Side-chain swaps in a minibinder against a Kineococcus carboxylesterase

The target was the pimeloyl-ACP methyl ester carboxylesterase of Kineococcus, or possibly one domain of it: MRFEERVVPVPGGELGVDVGPAGAATVLLLPGQSLGPEVLLGVGEDLAAAGSRVVVVHTRGTGRSRVEPGRWTTATFAEDAVAVLDALGVERAHVHGFSMGGRVATVLAARHPGRVARLVLGAGGPGGALEVPRDPQVTRGLRRTATPEGLRALRELFFTPGWIDANPAVAERFTPRGTPAARRAHHEASTGHDASALLAAITAPTLVLHGADDAMTPVGNAEVLAARIPGARLAVLPGARHGYLEEFRAEASALVAEFLR

The starting binder was an 81-residue miniprotein: MSRRREELDDLIDELEAFLYEAIHKIFRKLLKALEKILRKLGIDSPEEIAAYYEALSEIYAEFNDAIYDLISGLRREADER

Computed backbone of the complex, before any changes:
Amino acid sequence: MRFEERVVPVPGGELGVDVGPAGAATVLLLPGQSLGPEVLLGVGEDLAAAGSRVVVVHTRGTGRSRVEPGRWTTATFAEDAVAVLDALGVERAHVHGFSMGGRVATVLAARHPGRVARLVLGAGGPGGALEVPRDPQVTRGLRRTATPEGLRALRELFFTPGWIDANPAVAERFTPRGTPAARRAHHEASTGHDASALLAAITAPTLVLHGADDAMTPVGNAEVLAARIPGARLAVLPGARHGYLEEFRAEASALVAEFLR
Amino acid sequence: MSRRREELDDLIDELEAFLYEAIHKIFRKLLKALEKILRKLGIDSPEEIAAYYEALSEIYAEFNDAIYDLISGLRREADER
Repeated sequence: MRFEERVVPVPGGELGVDVGPAGAATVLLLPGQSLGPEVLLGVGEDLAAAGSRVVVVHTRGTGRSRVEPGRWTTATFAEDAVAVLDALGVERAHVHGFSMGGRVATVLAARHPGRVARLVLGAGGPGGALEVPRDPQVTRGLRRTATPEGLRALRELFFTPGWIDANPAVAERFTPRGTPAARRAHHEASTGHDASALLAAITAPTLVLHGADDAMTPVGNAEVLAARIPGARLAVLPGARHGYLEEFRAEASALVAEFLR
Repeated sequence: MSRRREELDDLIDELEAFLYEAIHKIFRKLLKALEKILRKLGIDSPEEIAAYYEALSEIYAEFNDAIYDLISGLRREADER
């Protein structure tokens, strides 16, 4: 798949955006916390093969984006997504958000319903009082990713150990990116996220997709999203962790492509 | 200085994690209590329920702002000293 590299102005700087070949509908892909666009390469390839025009946002603080650090929220990132759609002349797109990108996608769909055709929420959560929290030990471990042991522990939240050993190049894509300040700002945005009052306002047809064994974001979060978003469909992948989109790529991509048809 | 700074960063990170963990736990209990009350009152219209979730979200946001201010203040002190 060949991407056109674009740049989109936003408050405080500019975003990198990767734009795929023309397709029947545009699908906007939103990466996770401190993750670059490379985590969505597999999803992007599969959606393009199914006939979609794929657009991948480099979240501010990652990739080719150049935005001054500050206090960012999932609403900040949702407005960035609107700016990307505007710059590309796309009035309405399907939106697929992964992890923090899923949290961003809920805000985007609730606050800008005219811009979102169909919504895919991968490994996301409602935030606020509705959040099903992870084990505090997992949260403490996430602060140690600067060491080889900590980085391995992070990858084991995404993928099973055997899969990591068999797929080291793919697993490496799931490495935190950006400066320390940008990574803190992403952490604060994820932690402060609260869409609990917004979920009922989402009118886009919605697929909630989640790994049953996700310890980074417990699967109870997907159950909350599916219960609170009107008409949402829930798909839970047995045996999958936070990185279901690569380790269970064939099944995950088939569900998304079928849903977006 | 580098070691001292790493230790300060770890302590600030631990405090931040503790504060968010505590707030999430409290607000889950508040939500469950609120939902129990609404059920007993027979309040089940989406509009009425949404208003109560909005009120709880406003309180949650105030706590997040306070945590943000405390933690960012501590990080600024660590940078300056």

Two binder helices lay across a site built from target helices and loops. Helix 1 ran past the target's R143, P136, A129 and L130 to R228, while helix 2 returned past A197, D194, E188, R71 and R184. All structures and effects on binding described here were computed, and none was tested by experiment. Each variant was made from, and compared with, the best design so far, called the template.

1. The swap R75P removed a binder arginine in helix 2 that rested against the target's R184, despite their like charges. It was predicted to be damaging and was not kept. No reliable bound pose emerged. Proline lacks a backbone NH, so disruption of the helix probably outweighed any relief from repulsion.

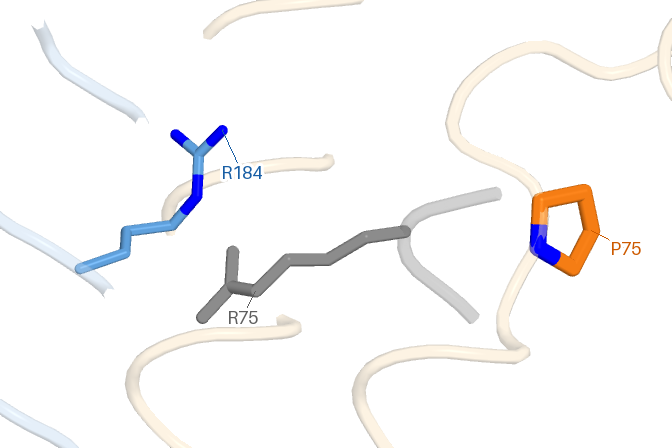
R75P laid onto the template's pose near target R184, with the old side chain gray, the new one orange and target residues blue. Throughout, dashed lines are the polar contacts of just the one model drawn; only those that persist from model to model count as bonds in the text.

2. A17I replaced a helix 1 alanine that only grazed the target's T139 and R143. Computed binding went up, and the variant became the template. Isoleucine packed against T139, R140 and R143, and salt bridges appeared from binder D13 and E16 to R143 and from E14 to R140, although binder F27 and R28 lost packing. The larger side chain probably filled space along the nonpolar stems of the arginines while leaving their charged tips available.

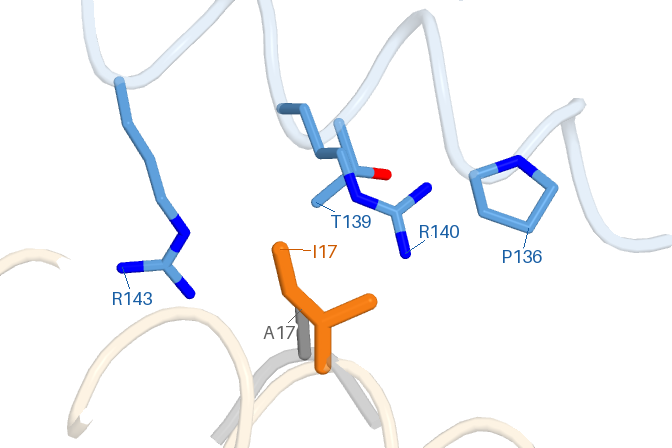
A17I with target P136, T139, R140 and R143.

3. L56I changed a helix 2 leucine that had no persistent contact with the target. The swap was predicted to be tolerated, with no clear gain, and leucine stayed. Isoleucine just brushed the target's A129, apparently too lightly to matter.

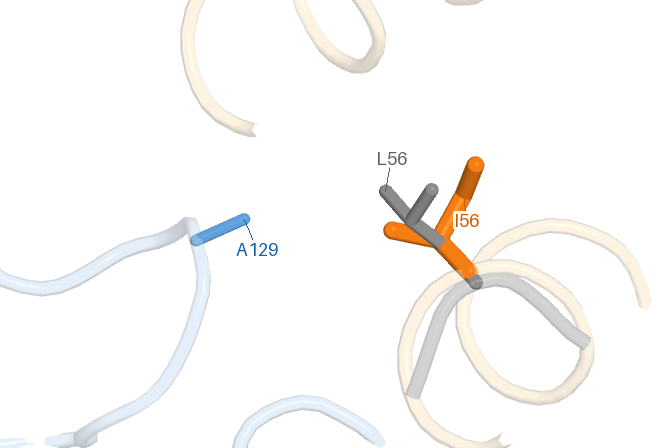
L56I beside target A129.

4. In helix 1, F27H exchanged a phenylalanine that lightly touched the target's A129. This variant underperformed in silico and was set aside. Histidine packed against A129, so the contacts did not explain the decline. A more polar ring may have carried a burial cost in this template.

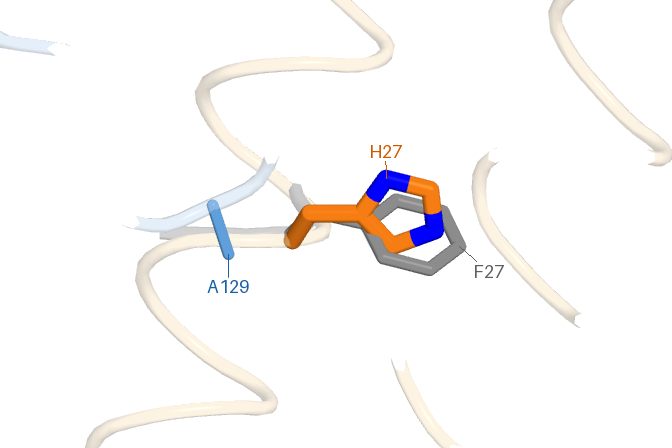
F27H beside target A129.

5. E14D, E21D and H24Y were made together in helix 1. E14 had packed and formed a salt bridge with the target's R140, and E21 had rested on P136. H24 had hydrogen-bonded to the backbone of G128 and E131 and packed against A129, E131 and P133. The combination was expected to reduce affinity sharply and was discarded. The variant had no dependable pose. The shorter aspartates may have fallen short of their partners, or tyrosine may have crowded the loop, but the effects could not be separated.

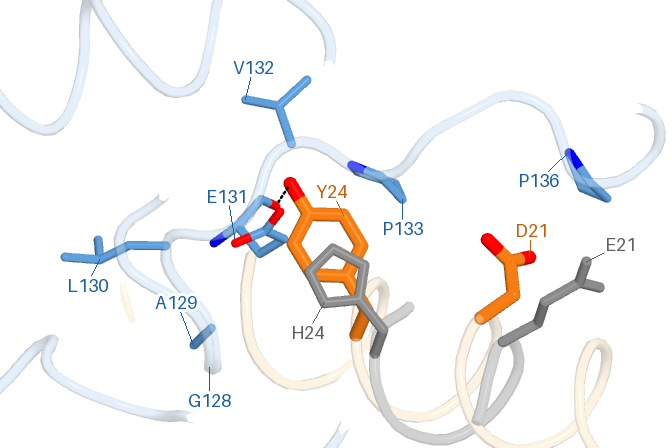
H24Y and E21D with the target's G128 to P133 loop and P136.

6. This variant combined F27H with N64H and Y68V in helix 2. F27 had skimmed the target's A129, N64 had made only glancing contact with R71 and G192, and Y68 had packed against R71 and E188. The set was predicted to stabilize the complex, and all three swaps entered the template. H64 hydrogen-bonded to T191 and to the backbone of E188 and G192, packing against all three. V68 retained the tyrosine's partners, and H27 lay on A129. Elsewhere, binder Y20 and Y60 gained hydrogen bonds to T191, and E16 gained one to H187 while losing its close approach to the like-charged E188. Since F27H alone had underperformed, the helix 2 changes were the likelier source of the gain, though neither was tested alone.

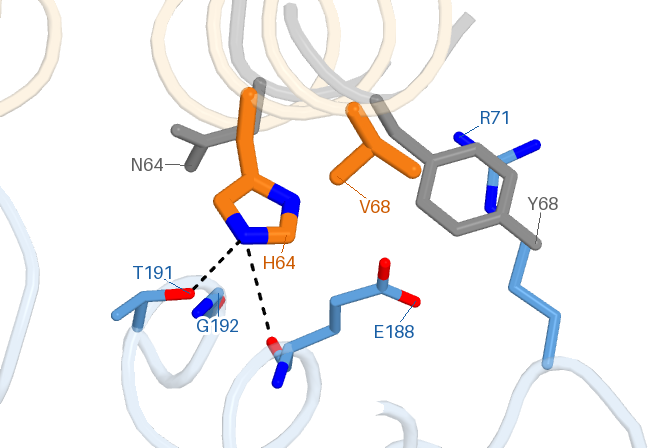
N64H and Y68V with target R71, E188, T191 and G192.

7. L31T put a small polar residue in place of a helix 1 leucine that packed against the target's A129 and L130. Computed binding went down, so the template was unchanged. Threonine hydrogen-bonded to the backbone of A129 but lost the leucine's packing. The new bond, even with added packing by binder R28 and Y53, apparently did not repay the loss of nonpolar surface.

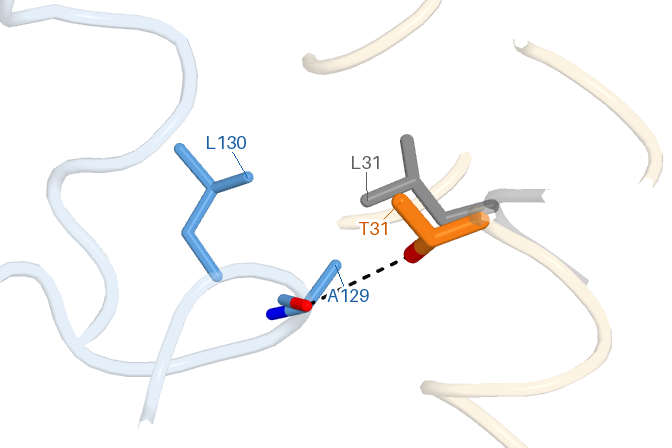
L31T with target A129 and L130.

8. H64W replaced the histidine that packed and hydrogen-bonded against the target's E188, T191 and G192. It was predicted to destabilize the complex severely and was dropped. The binder could no longer be placed with confidence. Tryptophan was probably too large for this spot, and its ring cannot match histidine's ability both to donate and to accept hydrogen bonds.

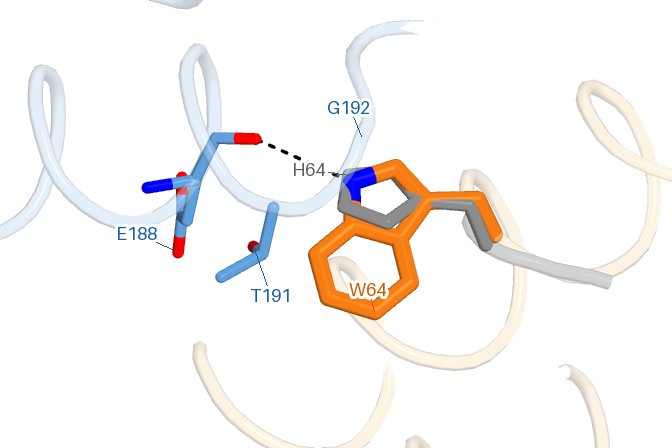
H64W with target E188, T191 and G192.

9. E54A shortened a helix 2 glutamate that made only marginal contact with the target's A197. The variant underperformed in silico by a wide margin, and glutamate was retained. Alanine still grazed A197, while the distant binder residue H24 stopped packing against E131. These small differences did not account for so large an effect.

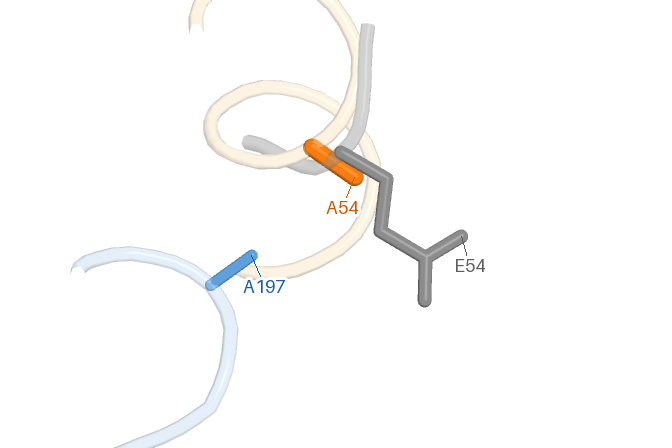
E54A beside target A197.

10. E21L, L31M and V68T came as a group. Their predecessors had packed against the target's P136, its A129 and L130, and its R71 and E188, respectively. Together they were expected to reduce affinity, and none was carried forward. L21 and M31 kept the same partners, but T68 lost R71. Binder H24 gained packing on A129, whereas Y20 lost its hydrogen bond to T191 and Y53 its packing on R228. These scattered losses may have added up, but no single swap could be blamed.

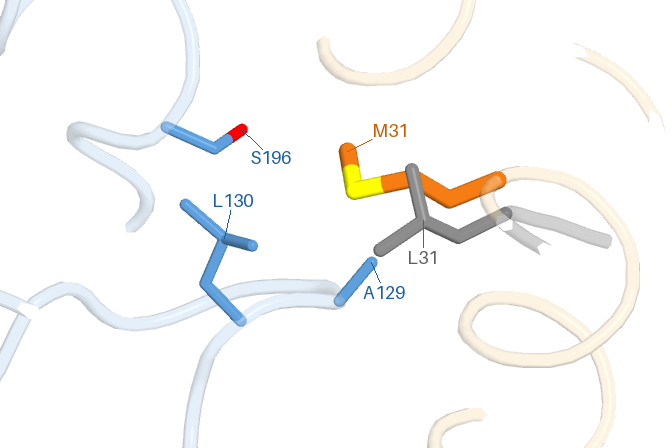
L31M with target A129, L130 and S196.

11. I26L, A51I and Y60F were introduced together. Neither I26 nor A51 had lasting contact with the target, whereas Y60 packed against G128 and G192 and hydrogen-bonded to the backbone of T191. Computed binding stayed about level, and the template stood. None of the new residues held a consistent target contact. Binder H27 gained packing on G128, while Y20 lost its bond to T191 and Y53 its packing on R228. The tyrosine's contacts at position 60 thus seemed dispensable, unless the other swaps compensated.

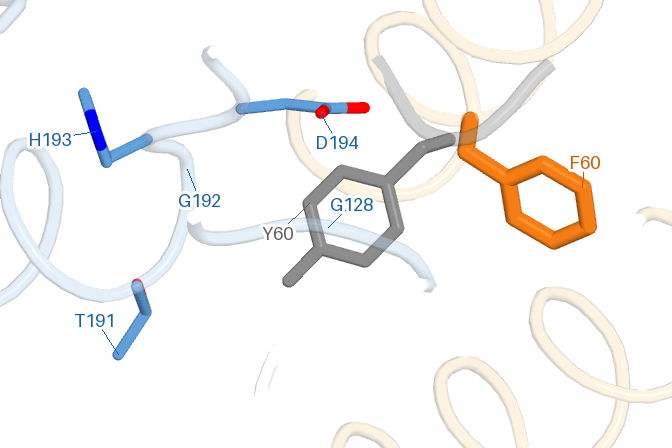
Y60F with target G128 and T191 to D194.

12. E16D took one methylene from a helix 1 glutamate that formed a salt bridge with the target's R143 and a hydrogen bond with H187. The change was predicted to be damaging and was not adopted. Aspartate kept the salt bridge but lost H187, suggesting that glutamate's length allowed it to serve both partners.

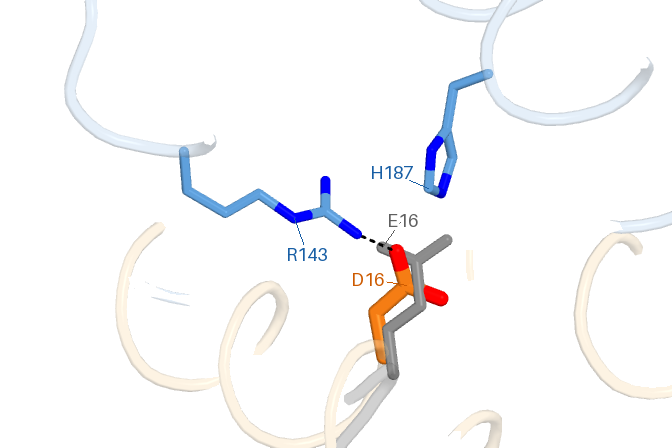
E16D with target R143 and H187.

13. L31F placed an aromatic ring where leucine packed against the target's A129 and L130. It was expected to enhance affinity, and this variant became the template. Phenylalanine kept both contacts and also reached R228, while binder Y53 gave up its hydrogen bond and packing with that arginine. A broad, flat side chain probably covered this patch more fully, an extension that neither threonine nor methionine had achieved.

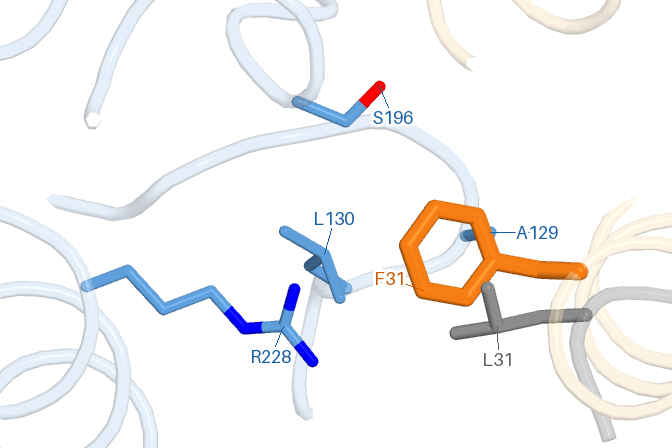
L31F with target A129, L130, S196 and R228.

14. F18E put a charge at a helix 1 position whose phenylalanine made no sustained target contact. The swap was predicted to be tolerated without benefit and was not kept. Glutamate also stayed clear of the target, which probably explained the indifference. Binder H27 gained packing on G128, while D10 lost a salt bridge to R144 and Y60 lost packing on G128 and G192, with little net effect.

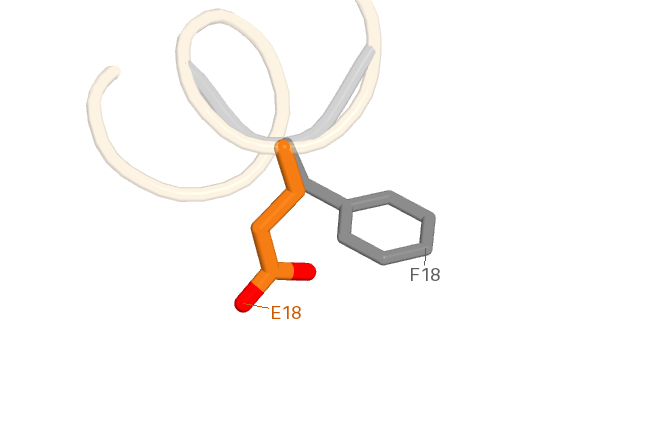
F18E, with no target residue close enough to be drawn.

15. R75K exchanged the helix 2 arginine, by then near the target's R143 and R184, for another positive residue. Computed binding was essentially unchanged, and arginine remained. Lysine still lay near R184, so it presumably preserved both the helix and some of the repulsion.

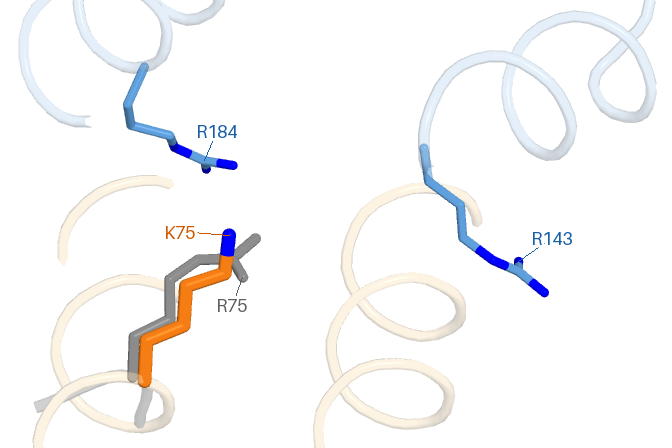
R75K with target R143 and R184.

The best design was the template from variant 13, carrying A17I, F27H, L31F, N64H and Y68V. It far outperformed the starting binder in silico, and its interface was modeled with confidence.

Its sequence was: MSRRREELDDLIDELEIFLYEAIHKIHRKLFKALEKILRKLGIDSPEEIAAYYEALSEIYAEFHDAIVDLISGLRREADER

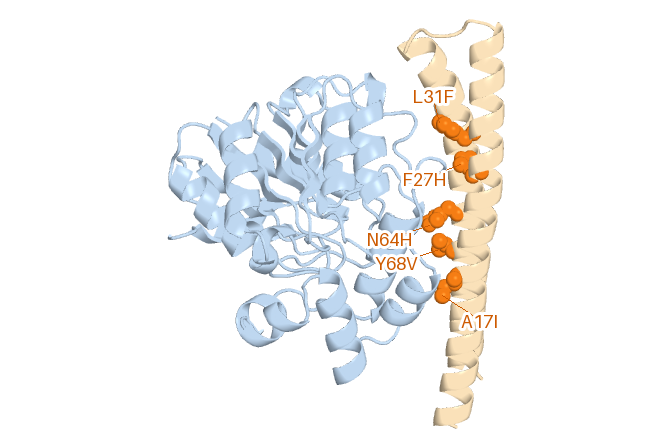
The whole final complex, with the target pale blue, the binder pale orange and the side chains that differ from the start as orange spheres.

Against this target, the predictions favored nonpolar bulk at two points on binder helix 1: isoleucine at 17, against the target's T139, R140 and R143, and phenylalanine at 31, across A129, L130 and R228. Acidic binder residues at 10, 13, 14, 16, 35, 65 and 69 met the target's arginines, with glutamate preferred over aspartate at 16. On helix 2, the favored arrangement had a compact, hydrogen-bonding histidine at 64 against the target's E188, T191 and G192, accompanied by valine at 68. Glutamate was preferred over alanine at 54, for unclear reasons.

The predictions argued against proline at binder position 75, tryptophan at 64, threonine at 31 and F27H on its own. They also disfavored changing E14 and E21 to aspartate together with H24Y. The swaps tried at 18, 26, 51 and 56, all at or beyond the edge of the interface, offered no predicted gain.